# Fitting a minibinder to a winged helix surface

A phenylalanine sits near the start of our target's chain, offering a broad aromatic ring among smaller neighbors. The target is a winged helix DNA-binding domain-containing protein from Actinomycetes, and its partner is a helical minibinder of 77 residues.

Target sequence: MHQPVRFSIAAALSKTETMDFKDLRNTIQVSDSVLSKQLSHLEKAGYVTIKKGFVGKFPRTSVSLSADGQQAWEHHIATLRLIAGG

Starting binder: MSRESRREFRAKVRRDIRRFKREHPEKAPMLLYKHAEKLLKLLAKKGKSKADEEEIDQLKIIVSVNLDLFEEMAAAQ

Here is the predicted structure of the unmutated complex.
């Protein structure tokens, strides 16, 4: 987790099983293009699952942390706690 | 930093972070990230000054308190 935006995405998804793209964007307050780019990086790394579909005629994109993503997040948090001494 | 000063600082940090999370919940993960990043950069630094060592001590407390609060909020979900 080297980017502040990716950290914020993982933190939000660690609390919620699934978030749609617009809710995630509003939660971390970034542009569509920034979020889309960062989600693409996380998906390529295997850390998020992106599901694209429709609600009626309107496209809808939802995002969740993969099992690998959740484990990586938990490992990162545990590492930070060890470095901080507790 | 003395044991008493450390305890007082930790209590102040906890109050400050709780207030920040209440007022700016969307920025709360960023706060943890930025303090953790600074801590890691200082830990990797060669030739640390006395001020660097004091800041490391403070950042360890700040990150530890933030992690406690972050996990408390996650458990409440």
């Amino acid at each position: 987790m080297h980017q502040p935006v990716r950290f914020s995405i993982a933190a939000a998804l660690s609390k919620t099983e699934t978030m749609d793209f617009k809710d995630l964007r509003n939660t971390i307050q970034v542009s569509d293009s920034v979020l889309s780019k960062q989600l693409s990086h996380l998906e390529k790394a295997g850390y998020v699952t992106i599901k694209k579909g429709f609600v009626g005629k309107f496209p809808r994109t939802s995002v969740s942390l993969s099992a690998d993503g959740q484990q990586a997040w938990e490992h990162h948090i545990a590492t930070l706690r060890l470095i901080a001494g507790g | 930093m003395s044991r008493e000063s450390r305890r007082e600082f930790r209590a102040k940090v906890r109050r400050d972070i709780r207030r920040f999370k209440r007022e700016h919940p969307e920025k709360a993960p960023m706060l943890l990230y930025k303090h953790a990043e600074k801590l890691l950069k200082l830990l990797a630094k060669k030739g640390k000054s006395k001020a660097d060592e004091e800041e490391i001590d403070q950042l360890k407390i700040i990150v530890s308190v933030n992690l406690d609060l972050f996990e408390e909020m996650a458990a409440a979900q």

The structures here are computed, not measured, so every effect on binding is a prediction.

That phenylalanine is F7. Binder helix 2 meets it with P29, L32 and Y33, then runs on toward target L80 and I83. Binder helix 3 lies against target I77, L80, R81 and A84. Each mutant is compared with the incumbent, the best design so far, and its swaps carry forward only if it wins.

## Around the target's F7

Problem: What does P29K+D68S+F70Y do to the starting binder?

Solution: The calculation strongly disfavors it. Originally, P29 rests against target F7, S8 and A11, D68 forms a salt bridge with target R81, and F70 meets target A11, K15 and W73. The mutant has no reliable placement, so its contacts are unknown.

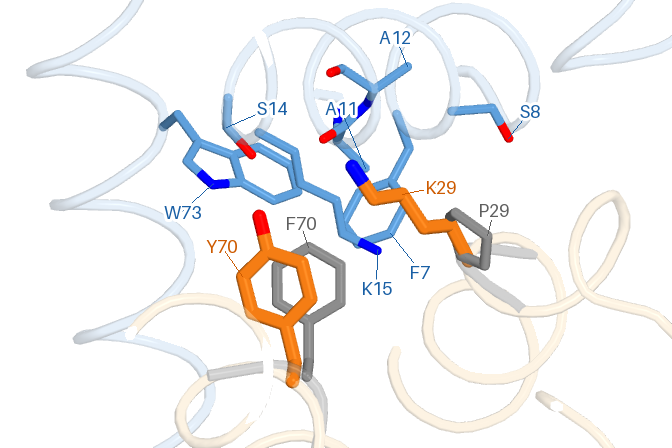
P29K+F70Y laid onto the earlier pose near target F7, A11 and W73, with old side chains gray, new ones orange and target residues blue. Throughout, dashed lines are the polar contacts of just the one model drawn; the text goes by what most predictions agree on, which may be fewer bonds.

Problem: How does Y33Q+V63M fare?

Solution: It is disfavored. Binder Y33 covers target H2, Q3, P4 and F7 and hydrogen-bonds to the H2 backbone, while V63 touches target A84. Glutamine probably cannot replace so broad a ring, but the mutant's pose is uncertain and methionine may contribute.

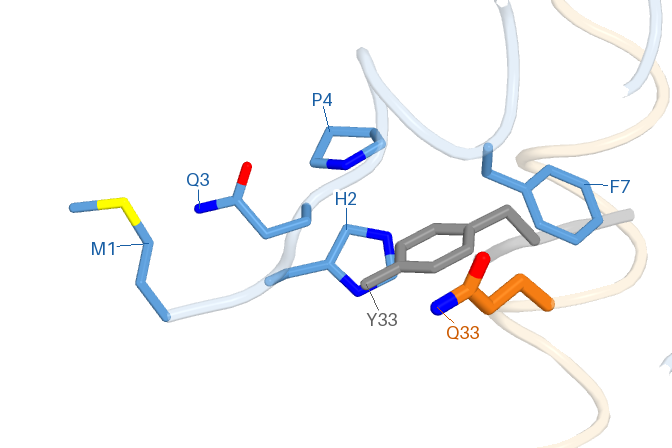
Y33Q beside target H2, Q3, P4 and F7.

Problem: What about a different ring at position 33, in E26S+Y33H+K60F?

Solution: This is heavily disfavored. Histidine is smaller and more polar than tyrosine, and the other swaps alter residues touching target Q29 and A84. Without a trustworthy pose, the cause stays open.

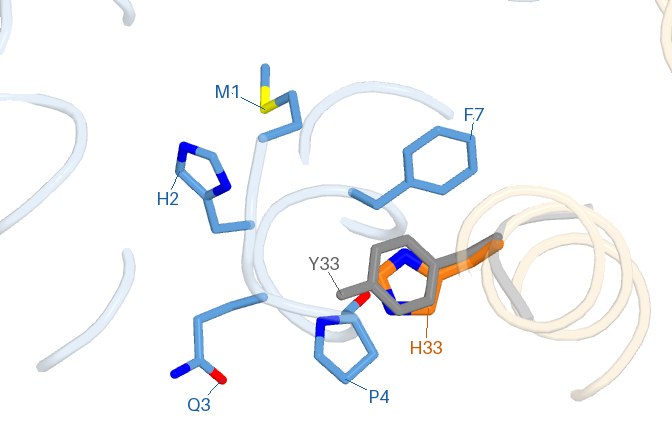
Y33H laid onto the earlier pose near target H2, P4 and F7.

## The binder's loop and helix faces

Problem: Does E26H+I62Q change the picture?

Solution: The calculation favors it, making it the incumbent. Binder H26 lies against target Q29, as the glutamate did, and position 62 has no lasting target contact before or after. The contacts do not explain the gain.

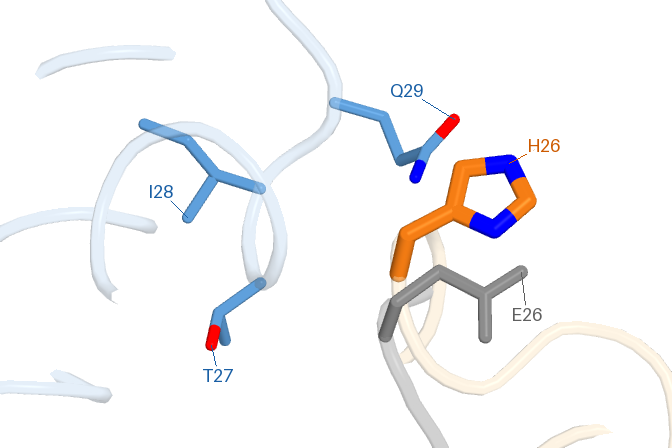
E26H next to target T27, I28 and Q29.

Problem: What follows from shortening three leucines with L39V+L43A+L67G?

Solution: The mutant is strongly disfavored and cannot be placed with confidence. In the incumbent, L39 touches target I83, L43 grazes it, and L67 nestles among target I77, L80 and R81. Lost hydrophobic packing is a likely cost, and glycine may also loosen helix 3.

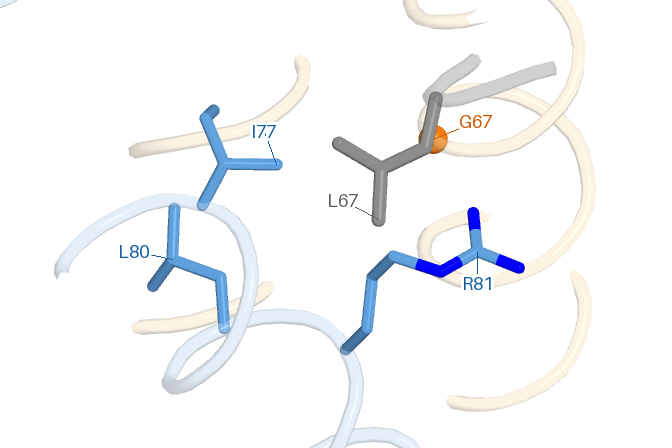
L67G opposite target I77, L80 and R81.

Problem: Where does P29L+V63F+E71D land?

Solution: It is disfavored by the calculation. Binder L29 reaches target A12 but leaves F7. F63 moves from target A84 to L80, which binder A36 and L67 no longer touch, suggesting that added bulk disturbs the fit. D71 keeps the salt bridge to target R81 and adds one to K15.

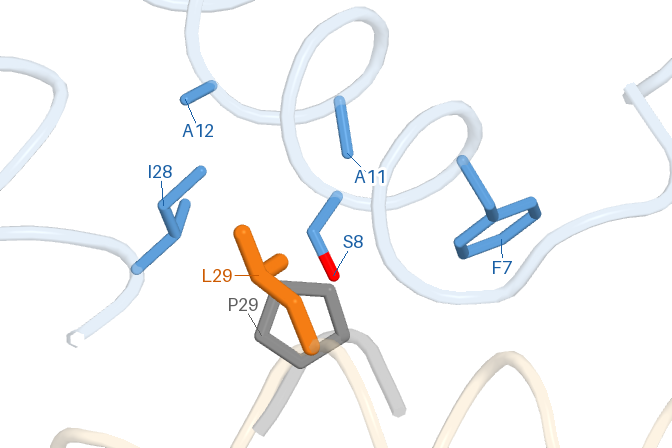
P29L among target F7, S8, A11 and A12.

Problem: And E23K+P29A+K34N?

Solution: This one is favored, and all three swaps stay. Binder A29 keeps target F7 and S8 while releasing A11, and Y33 regains a hydrogen bond to the target H2 backbone that had lapsed. Alanine may suit this spot because it is small and comfortable in a helix. Positions 23 and 34 make no consistent target contact, though they could help indirectly.

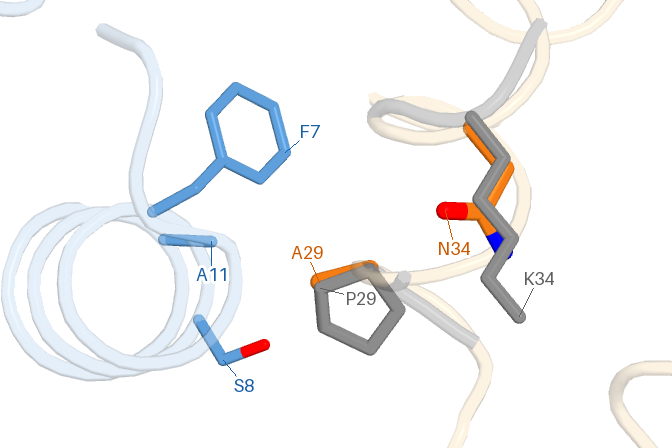
P29A+K34N with target F7, S8 and A11.

## Between the target's P4 and L80

Problem: How does the new incumbent take Y33Q+L39Y?

Solution: The pair is sharply disfavored, with no dependable pose. It removes the binder's ring from target P4 and F7 and puts a bulkier residue where leucine met target I83. Y33Q has now lost with different partners, which casts suspicion on it without isolating it.

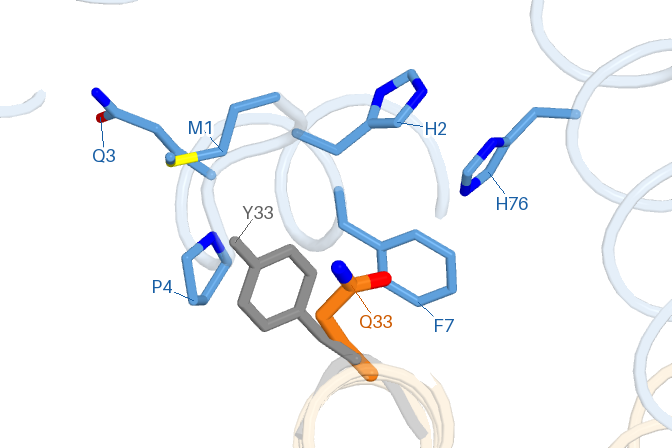
Y33Q near target H2, P4, F7 and H76.

Problem: What is the verdict on A36K+L43P+A74F?

Solution: The calculation disfavors it by a wide margin. Binder K36 keeps target L80, reaches F7 and hydrogen-bonds to H76, while F74 makes fuller contact with target K15. P43 loses a faint touch on target I83. A proline within helix 2, or a partly buried lysine charge, may outweigh the added contacts.

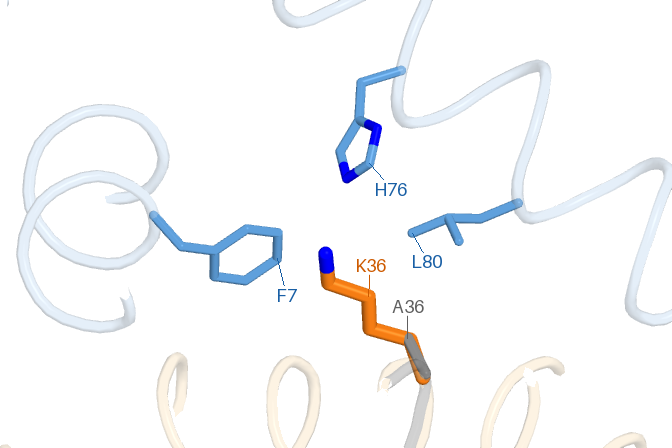
A36K with target F7, H76 and L80.

Problem: How does E37S+L39Y+L67Y compare?

Solution: It is strongly disfavored. Binder Y67 hydrogen-bonds to target R81 but trades I77 for A84. Y39 still meets target I83, and position 37 stays off the interface. The whole pose shifts, taking binder L32 off target F7 and Y33 off target H2, perhaps to make room for the new rings.

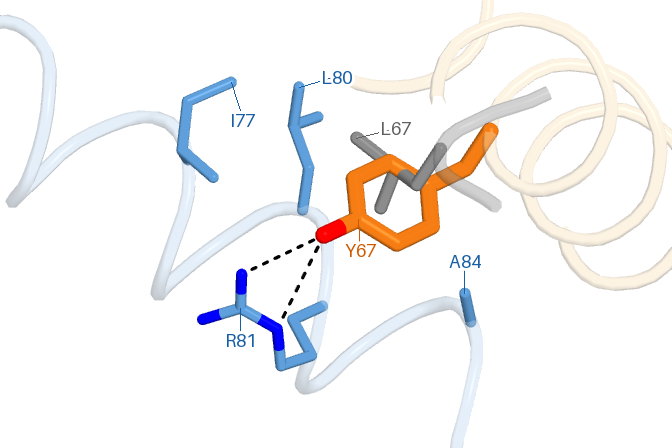
L67Y beside target I77, L80, R81 and A84.

Problem: What comes of Y33V+E71W+A74D?

Solution: It too is heavily disfavored. Binder V33 retains target P4 and F7 but loses Q3 and H2, hydrogen bond included. W71 only brushes target R81, where glutamate made a salt bridge. Both losses plausibly matter more than the closer contact of D74 with target K15.

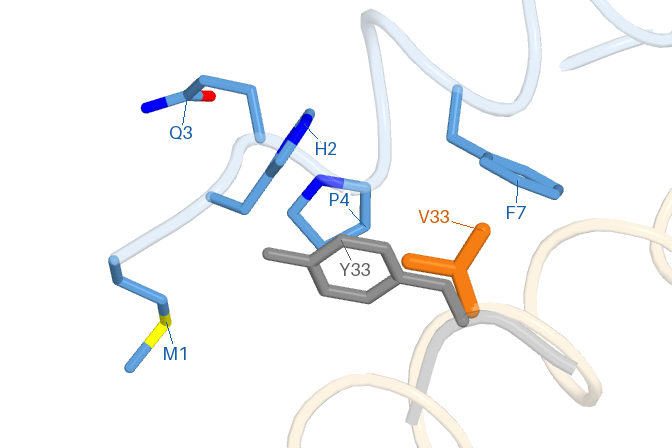
Y33V facing target H2, Q3, P4 and F7.

Problem: Which way does V13A+M30E+A36S go?

Solution: It is favored and becomes the incumbent. Binder S36, still small, sits against target L80 as alanine did. E30 gives up methionine's contact with target P4 and just skims S8, and position 13 makes no lasting target contact. Nothing here clearly accounts for the improvement.

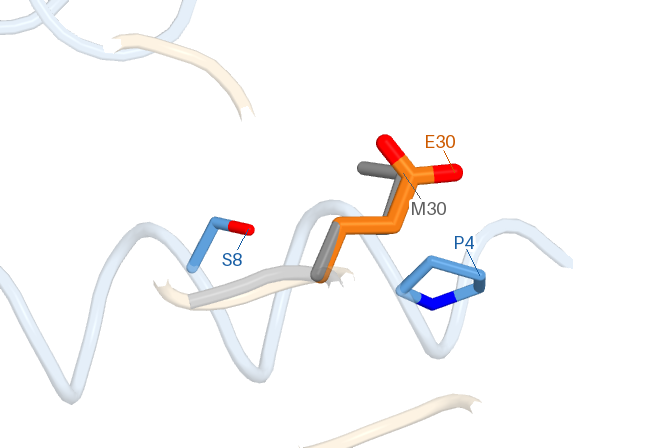
M30E near target P4 and S8.

## Helix 3 and the target's R81

Problem: What happens with D52E+F70M+E71D?

Solution: The calculation favors it, so these swaps carry forward. Binder M70 settles against target I77, whereas phenylalanine faced A11, K15 and W73. D71 preserves the salt bridge to target R81, and position 52 remains off the interface. Flexible methionine may fit better here, but the credit cannot be divided, and E71D has also appeared in a losing mutant.

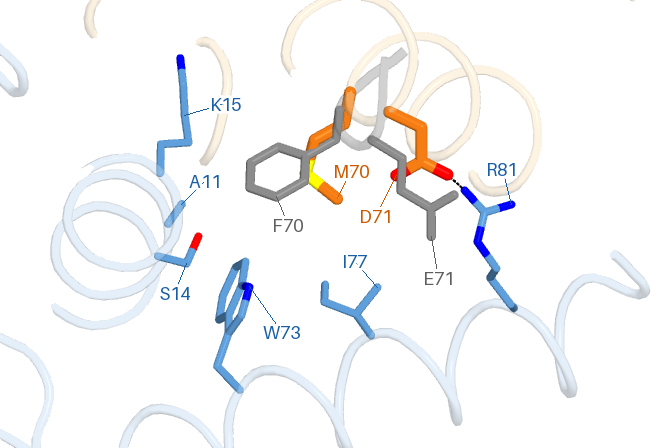
F70M+E71D with target K15, W73, I77 and R81.

## From the target's Q3 across to A84

Problem: How is H26R+Y33L received?

Solution: It is disfavored by a large margin. Binder H26 by now rests on target I28 and Q29, whereas arginine only skims them and their surroundings. L33 keeps target P4 and F7 but loses Q3. Nearby contacts also rearrange, with binder L32 replacing S36 on target L80. Hydrophobicity alone may not be enough at position 33.

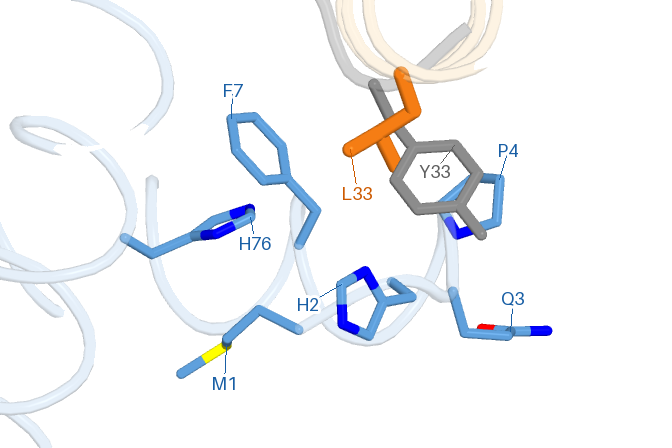
Y33L alongside target Q3, P4 and F7.

Problem: What does E30S+L32I+K60R bring?

Solution: The calculation disfavors it. Binder R60 keeps target A84 and adds a hydrogen bond to the I83 backbone, and I32 still meets target F7. E30, which has settled onto target P4 in the incumbent, loses that contact as serine. An earlier winner lost it too, so the explanation is unclear.

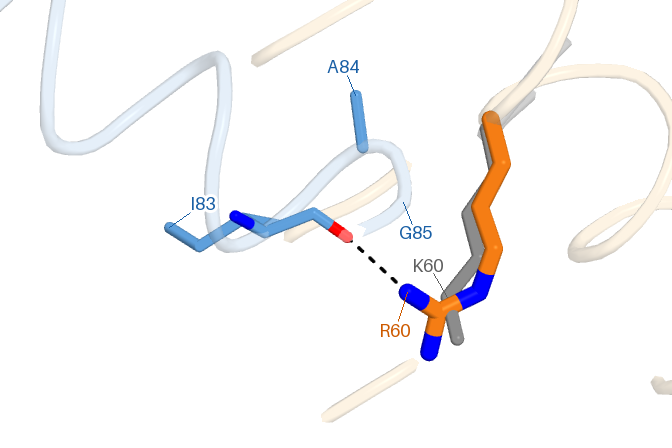
K60R by target I83, A84 and G85.

Problem: Where does Y33R+V63I stand?

Solution: It is strongly disfavored. Binder R33 reaches target P4 and F7 but not Q3, while I63 stays on target A84 and H26 gains a hydrogen bond to target Q29. A flexible, charged side chain is probably a poor substitute for tyrosine against these nonpolar rings.

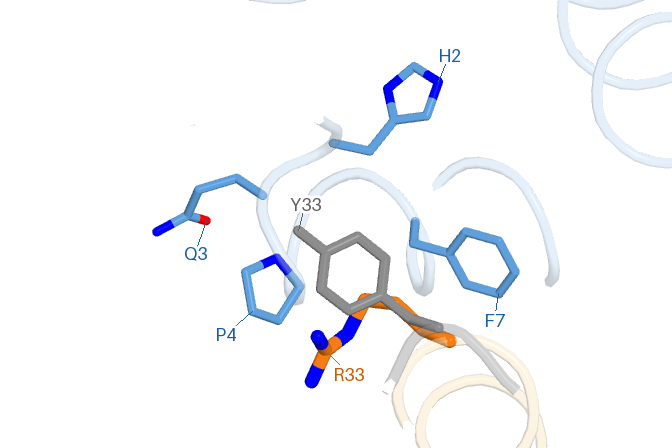
Y33R with target H2, Q3, P4 and F7.

Problem: What is the effect of S36I+L40T?

Solution: The pair is sharply disfavored. The new residues still touch target L80 and I83, respectively, but other contacts move. Binder Y33 leaves target Q3 and hydrogen-bonds to H76, and binder L67 loses target I77. Extra bulk at 36 may nudge the helices, and both new side chains are beta-branched, which can strain helical packing.

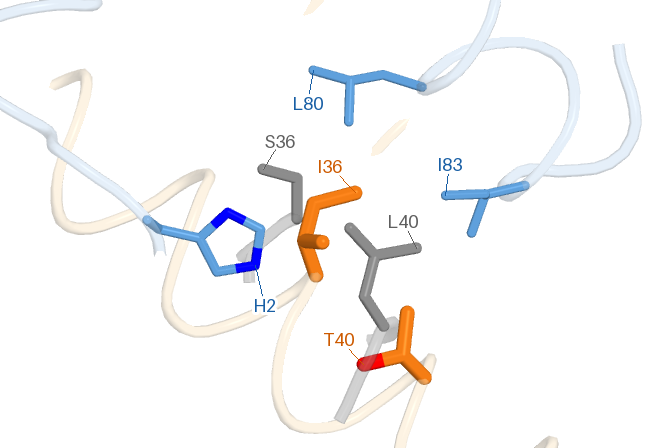
S36I+L40T near target H2, L80 and I83.

## The target's I77 patch and Q29 edge

Problem: How does L39I+M70W+Q77G turn out?

Solution: The calculation heavily disfavors it. Binder W70 leaves target I77 for A11, K15 and W73, the patch phenylalanine once occupied, and I39 keeps only a glancing contact with target I83. The binder's own residue 77 stays off the interface. Looser packing on those target isoleucines is a plausible cause.

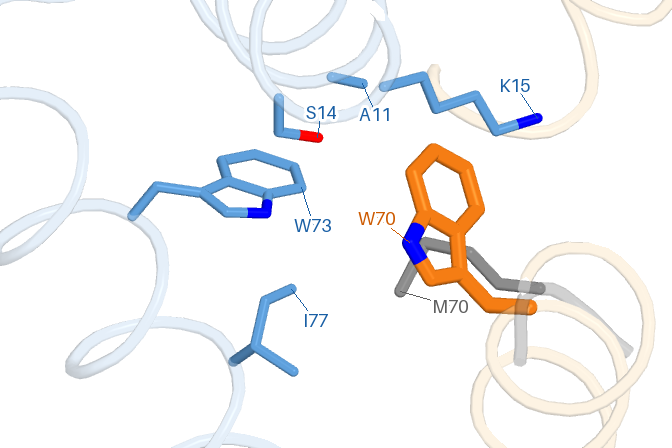
M70W among target A11, K15, W73 and I77.

Problem: What about H26L+L67D+D68T?

Solution: It is strongly disfavored, and no convincing pose emerges. In the incumbent, H26 meets target I28 and Q29, and D68 now only grazes target R81. L67D is the natural suspect, since it puts a charge where leucine lay against target I77 and L80, though the swaps are not separated.

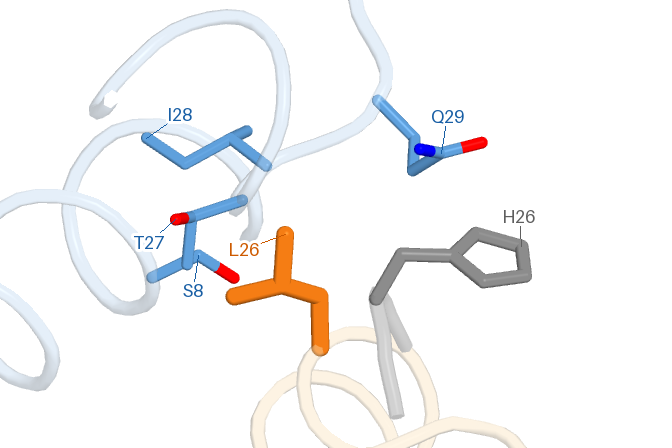
H26L beside target S8, I28 and Q29.

## The whole interface

The best design overall combines V13A+E23K+E26H+P29A+M30E+K34N+A36S+D52E+I62Q+F70M+E71D. The calculation strongly favors it over the start, and its interface is predicted with confidence.

Final binder: MSRESRREFRAKARRDIRRFKRKHPHKAAELLYNHSEKLLKLLAKKGKSKAEEEEIDQLKIQVSVNLDLMDEMAAAQ

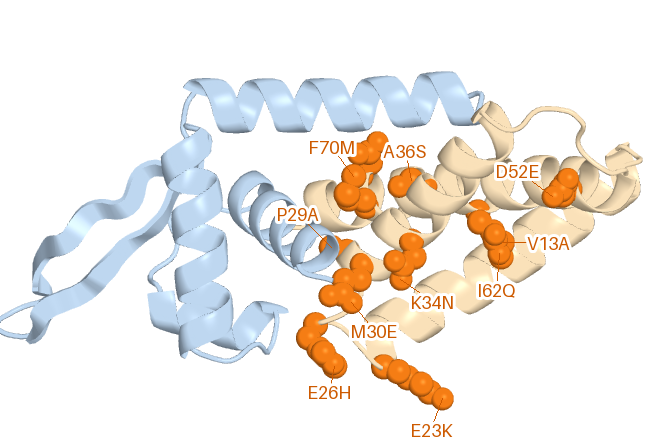
The final complex, with the target pale blue, the binder pale orange and side chains that differ from the start as orange spheres.

Because swaps always come in groups, the lessons for single positions are inferences. The predictions favor two binder anchors: tyrosine at 33, spread over target Q3, P4 and F7, and leucine at 67, against target I77, L80 and R81. Every mutant replacing either is disfavored.

Around them, the predictions favor small binder residues at 29 and 36, with leucines at 32, 39 and 40 covering target F7 and I83. Binder K60 and V63 stay against target A84. Histidine at 26 beside target I28 and Q29, methionine at 70 on target I77, and an acidic residue at 71 paired with target R81 complete the preferred surface.

For better predicted binding, avoid bulk at 29 and 36, large rings at 39 and 70, charge at 67, and new prolines or glycines within the contacting helices. Be wary, too, of an added hydrogen bond that comes at the expense of the existing packing.